# Designing a minibinder for SdhE

A protein surface that mixes oily and charged side chains poses a chemical problem. A binder can cover the hydrocarbon or pair with the charges, but each choice constrains the other, because a charge taken out of water needs a partner. The site here, a helical face of the FAD assembly factor SdhE from Alphaproteobacteria, offered just such a mixture.

The target sequence was: MYIINNIGFFMKNEFQNKLIYRSWHRGTKELDLILGNFIENNISSMKEEEIKLYEELLASEDPEIYNWIVKLENSPNKSLDILIKKIRSYLQSNNIDVLN

The starting design was an 82-residue helical minibinder: SELREILEEFRRILEEVERGGVSPELAREFIELGKRFLDAVGAPEEYKEIIGMHKTEFVEEGDSELAIKIARALIETAEQLL

Predicted starting complex, target first:
């Protein structure tokens, strides 16, 4: 069973690394800083459902993500709004100067 | 054995990914085969969720590099158990 535990850790690590990579490579400096800083420092404490919501966030278009996080426009659903508030709180608490 | 059958299927999928990248159909096949493998070896249920969490990455993005990494690791694990 030790071998099976190793493959589980490997798969989780590879998926998380990919998520972090995509967060840092959105194509605008602001979104890179917003998403990259958040996920790199929070992914280890996030539950699977939060990670699924974060993947949904990343599947959205960059202008929509920017408007939801920076301009406080409402997202398509309440669960995503909760995650967006968590992202904003993290940025504010860590003085990441991309919010208006 | 079932594990040997699964190993043969992983090798086939790996060859197809290396030759032509990840198609949506191949990605779905890979995910289902991975879940079958985890069942066959008695892995915790959460490992099936890990494979399934990145369905978007495999199906929509066609991430061949990640698929190859995961497939090789599963093949090596199966070989160690046989």
């Amino acid at each position: 069973m030790y071998i099976i535990n190793n493959i589980g850790f490997f798969m989780k690590n590879e998926f998380q690394n990919k998520l972090i990579y995509r967060s840092w490579h959105r194509g605008t400096k602001e979104l890179d800083l917003i998403l990259g800083n958040f996920i790199e420092n929070n992914i280890s404490s996030m539950k699977e459902e939060e990670i699924k919501l974060y993947e949904e966030l990343l599947a959205s278009e960059d202008p929509e993500i920017y408007n939801w996080i920076v301009k406080l426009e409402n997202s398509p659903n309440k669960s995503l709004d909760i995650l967006i508030k968590k992202i904003r709180s993290y940025l504010q608490s860590n003085n990441i100067d991309v919010l208006n | 054995s079932e594990l040997r059958e699964i190993l043969e299927e992983f090798r086939r999928i790996l060859e197809e990914v290396e030759r032509g990248g990840v198609s949506p159909e191949l990605a779905r096949e890979f995910i289902e085969l991975g879940k079958r493998f985890l069942d066959a070896v008695g892995a915790p249920e959460e490992y099936k969720e890990i494979i399934g969490m990145h369905k978007t990455e495999f199906v929509e993005e066609g991430d061949s590099e990640l698929a190859i990494k995961i497939a090789r690791a599963l093949i090596e694990t199966a070989e160690q158990l046989l």

All structures and binding effects described here were predicted by computation, and none was measured. Each mutant carried one mutation in the binder and was compared with the best design so far.

## Along the binder's third helix

The first mutant, E57R, ranked about level with the starting design and was not kept. Binder Glu57 had rested against target Lys18 and formed a salt bridge with target Arg22. Arginine gave up both and brought its positive charge close to that same Arg22. That this cost so little suggested the salt bridge had been worth little.

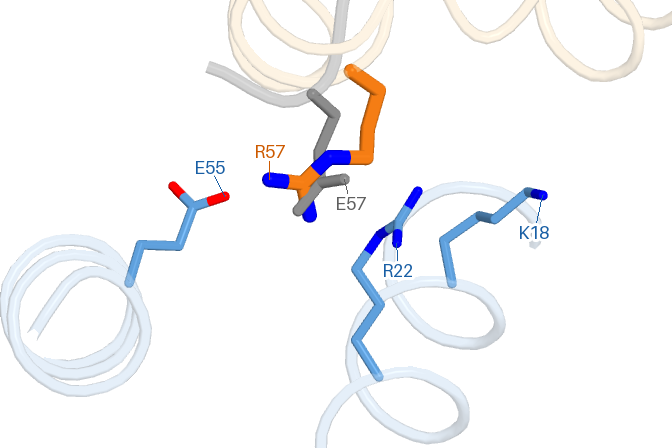
E57R is shown with target Lys18, Arg22 and Glu55, with the old side chain in gray, the new one in orange and target residues in blue. Here and below, any dashes link polar atoms that lie close in one sampled model; some don't hold up in repeat predictions, and the text doesn't count them.

I50L ranked lower. Binder Ile50 had touched both Met11 and Lys12 of the target, whereas leucine reached only Lys12. The two side chains are isomers, so the branching of isoleucine probably mattered for meeting the methionine.

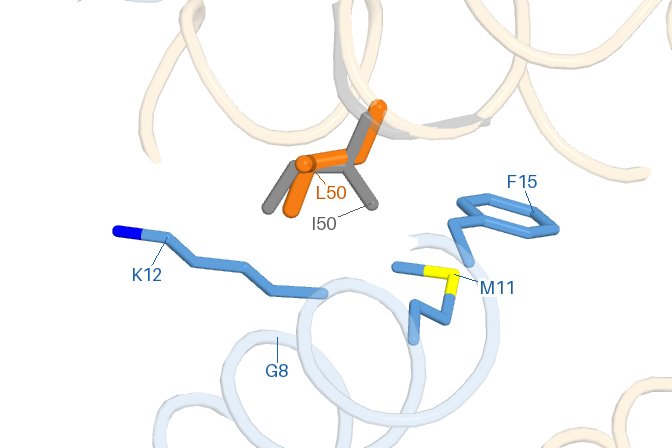
I50L is shown with target Gly8, Met11, Lys12 and Phe15.

With E61L the ranking rose, and this mutant became the best design so far. Glutamate and leucine alike only grazed target Arg22, so the local contacts did not explain the gain. Further away, binder Lys69 picked up a contact with target Phe10, though it had also done so in E57R without a net benefit.

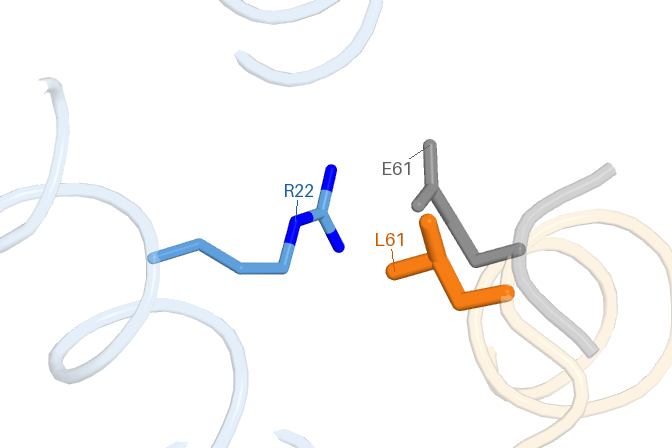
E61L is shown with target Arg22.

M53L left the ranking essentially unchanged and was set aside. In the design carrying E61L, binder Met53 lay against target Phe15 and Glu48. Leucine kept only the aromatic contact, which was perhaps the one that counted.

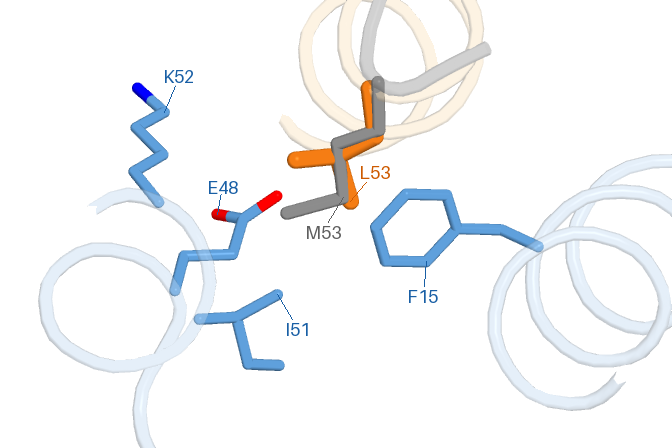
M53L is shown with target Phe15, Glu48, Ile51 and Lys52.

## The face of the fourth helix

Q80K ranked much the same and was not carried forward. Binder Gln80 had leaned on target Ile3, and lysine did likewise. Both offer a hydrocarbon stem with a polar tip, and the added charge seemed not to matter here.

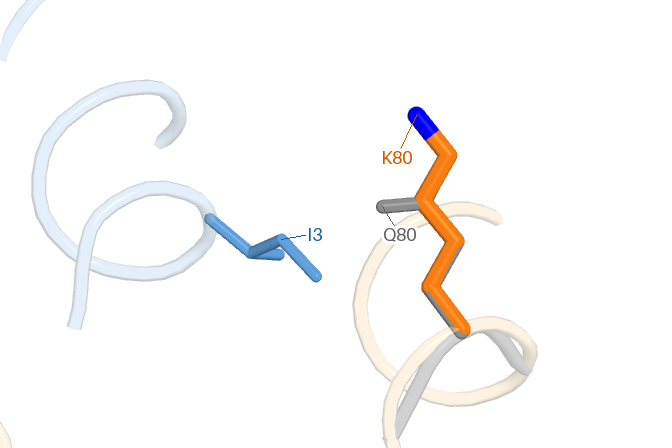
Q80K is shown with target Ile3.

A lower ranking followed K69A. Binder Lys69 had laid its chain against target Phe10 and Glu14 while forming a salt bridge with the latter. Alanine only brushed Phe10. Neighboring binder Ile70 also lost touch with both target residues, and binder Glu49 with target Glu48, so the cost may have gone beyond the missing charge pair.

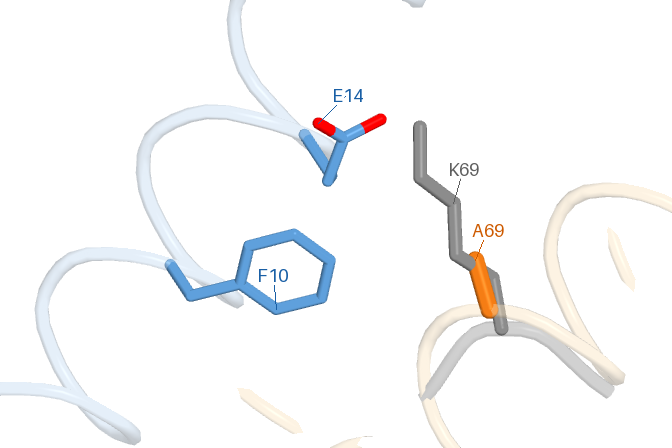
K69A is shown with target Phe10 and Glu14.

## Around the target's Met11 and Ile4

I51R ranked far lower. Binder Ile51 had sat against target Met11, and with arginine in its place the complex could no longer be modelled with confidence. A long, charged side chain was probably hard to accommodate in this hydrophobic spot.

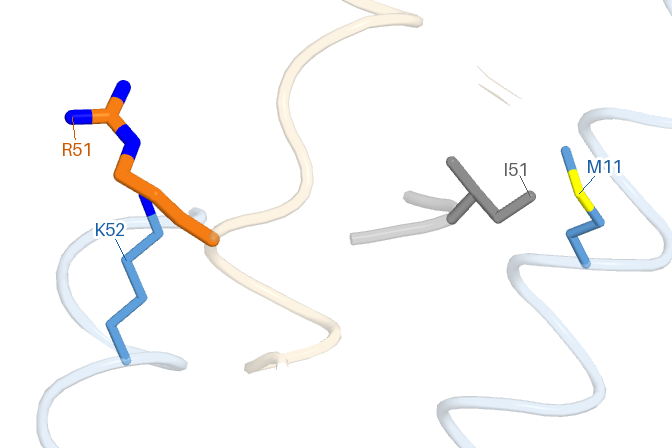
I51R, overlaid on the earlier design's pose, is shown with target Met11 and Lys52.

V41R, in the binder's second helix, also ranked lower. Arginine still touched target Ile4, as valine had. Elsewhere, binder Phe37 reached Ile4 and binder Thr56 gained a hydrogen bond to target Glu55, but binder Glu57 came close to that same negative charge. Either this repulsion or the new charge beside Ile4 may have outweighed the added contacts.

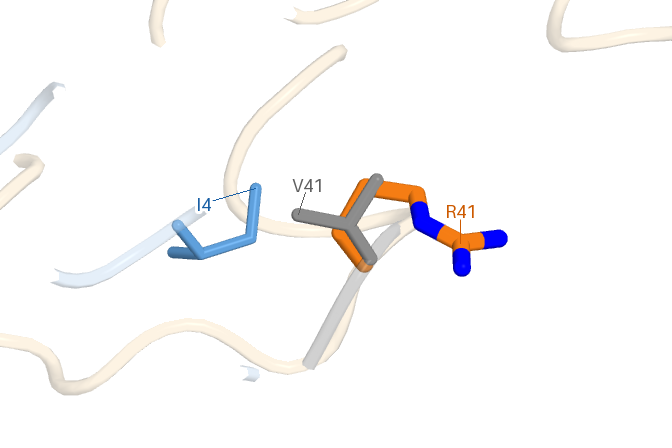
V41R is shown with target Ile4.

## From the target's Phe15 to Arg22

M53K sent the ranking far lower. Binder Met53 had contacted target Phe15 and Glu48, but the lysine mutant yielded no reliable binding arrangement. Although a nearby glutamate might seem to invite lysine, the tolerance for leucine suggested that this position needed a nonpolar side chain against the ring.

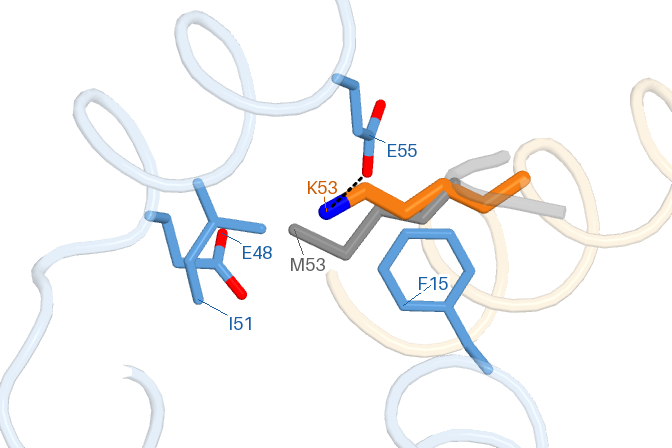
M53K is shown with target Phe15, Glu48, Ile51 and Glu55.

L61A ranked lower. Binder Leu61 had only skimmed target Arg22, and alanine made no consistent contact at all. Three other contacts vanished, from binder Glu49, His54 and Lys69 to target Glu48, Glu14 and Phe10, respectively. Leucine's advantage therefore seemed to involve its bulk, beyond simply removing the original glutamate.

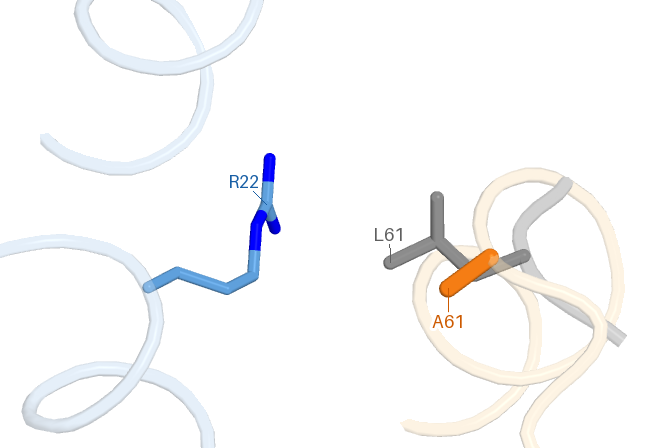
L61A is shown with target Arg22.

E57L ranked higher and joined E61L in the best design so far. Leucine surrendered the salt bridge to target Arg22, kept the contact with Lys18, and added the target's Phe15 and Leu19. Covering these hydrophobic side chains was plausibly worth more than the ion pair, consistent with the indifference to arginine earlier.

The surrounding contacts shifted too. Binder His54 traded packing on target Glu14 for Met11, binder Thr56 met target Glu55, and binder Leu61 reached target Ala59. Binder Lys69 no longer packed against target Phe10 and Glu14.

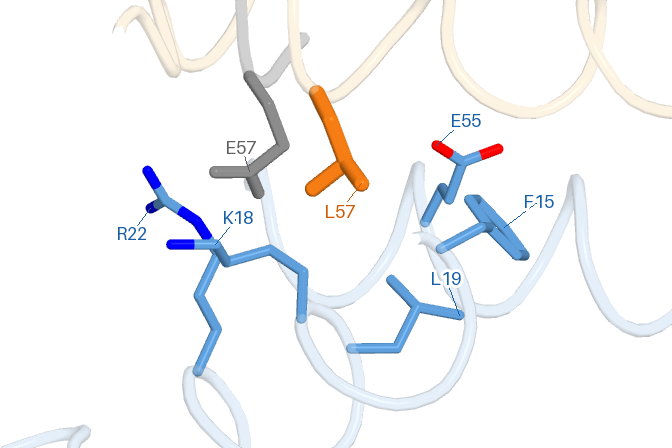
E57L is shown with target Phe15, Lys18, Leu19, Arg22 and Glu55.

Made on this new background, M53L ranked higher and was kept. Binder Met53 had been touching target Phe15, Glu48 and Ile51, while leucine contacted Phe15 and Lys52. The same mutation had been neutral before E57L. Binder Leu53 and Leu57, one helical turn apart, may have fitted the phenyl ring better as a pair, a reminder that a mutation's value can depend on its neighbors.

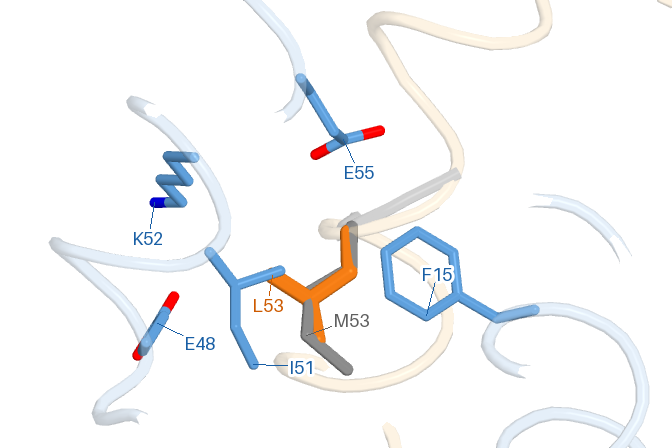
M53L is shown with target Phe15, Glu48, Ile51, Lys52 and Glu55.

The H54F mutant ranked far lower. Binder His54 had nestled against target Met11 and Phe15 and hydrogen-bonded to the backbone of Met11. With phenylalanine, no dependable model of the complex emerged. Its ring is larger and cannot make that bond, and either difference could have been responsible.

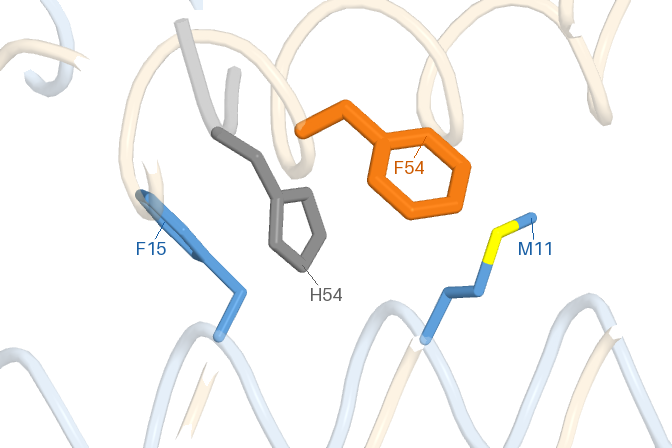
H54F, overlaid on the earlier design's pose, is shown with target Met11 and Phe15.

## The edges of the interface

E60R made no clear difference to the ranking and was not adopted. Binder Glu60 had been in glancing contact with target Ala59, and arginine merely grazed the target's Glu56 and Ala59. Reversing a charge probably mattered little so far out toward the solvent.

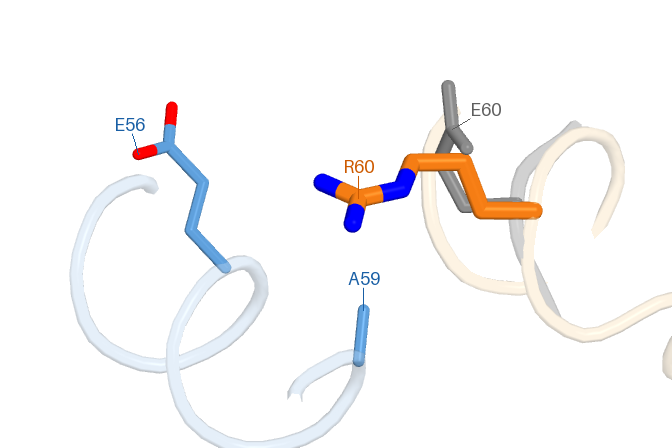
E60R is shown with target Glu56 and Ala59.

At the other end of the site, T77A ranked lower. Binder Thr77 had rested on target Ile7, whereas alanine lost that contact and scarcely reached target Ile3. Binder Lys69 regained its packing on target Phe10 and Glu14, but this apparently did not make up for the shorter side chain.

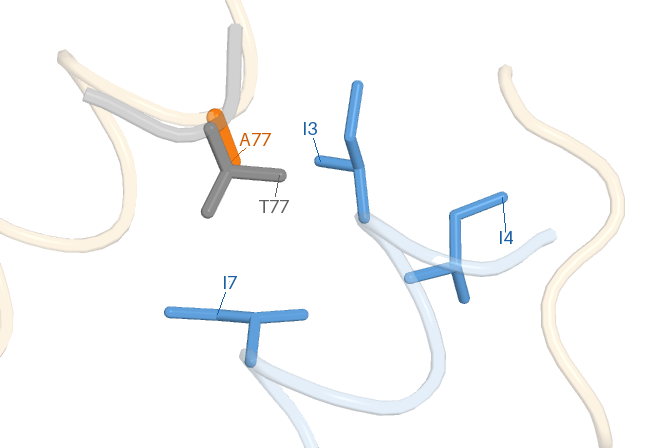
T77A is shown with target Ile3, Ile4 and Ile7.

L61W ranked far lower. Binder Leu61 by then lay against target Arg22 and Ala59, while tryptophan contacted Arg22 and Leu58. That exchange alone did not account for so large a drop, though the bulky ring may have fitted poorly. Among the side chains tried here, the medium-sized hydrophobic one fared best.

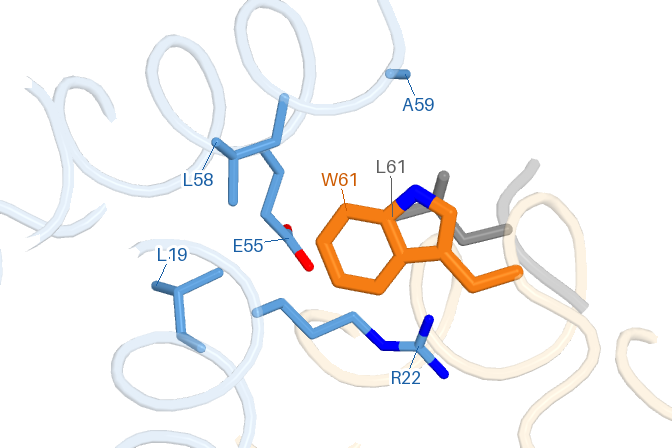
L61W is shown with target Leu19, Arg22, Glu55, Leu58 and Ala59.

## The interface as a whole

The best design overall carried M53L/E57L/E61L. It ranked far higher than the starting design, and its interface was predicted with confidence.

Its sequence was: SELREILEEFRRILEEVERGGVSPELAREFIELGKRFLDAVGAPEEYKEIIGLHKTLFVELGDSELAIKIARALIETAEQLL

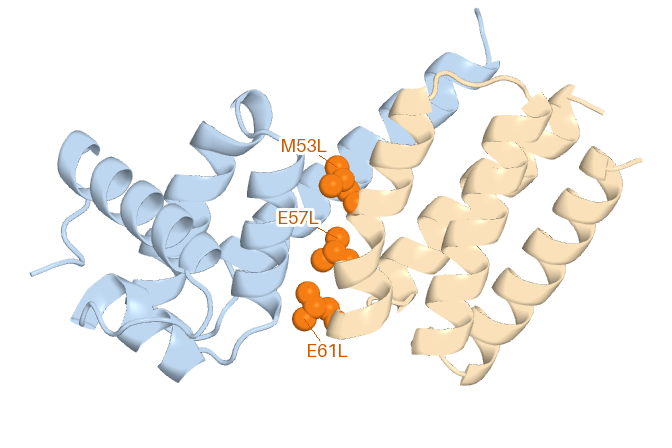
The final complex is shown with the target in pale blue, the binder in pale orange and the side chains that differ from the start as orange spheres.

The predictions favored a hydrophobic stripe along the binder's third helix, with Leu53 and Leu57 on target Phe15 and Leu61 against target Arg22 and Ala59. Around target Met11, they favored keeping binder Ile50 and Ile51 for packing and His54 for its fit and backbone hydrogen bond. Binder Val41 and Thr77 supplied compact, branched side chains for target Ile4 and Ile7.

Charge pairs flanked this core in the final model, with binder Lys69 meeting target Glu14, binder Asp63 meeting target Lys18 and Arg22, and binder Glu65 also meeting Lys18. Of these, only Lys69 was tested. Binder positions 60 and 80 tolerated the charge changes tried.

The predictions disfavored positive charges at binder positions 41, 51 and 53, alanine at 61, 69 and 77, phenylalanine at 54 and tryptophan at 61. Above all, they favored nonpolar side chains of the right size and shape around the target's Met11 and Phe15, with the binder's histidine hydrogen bond preserved among them.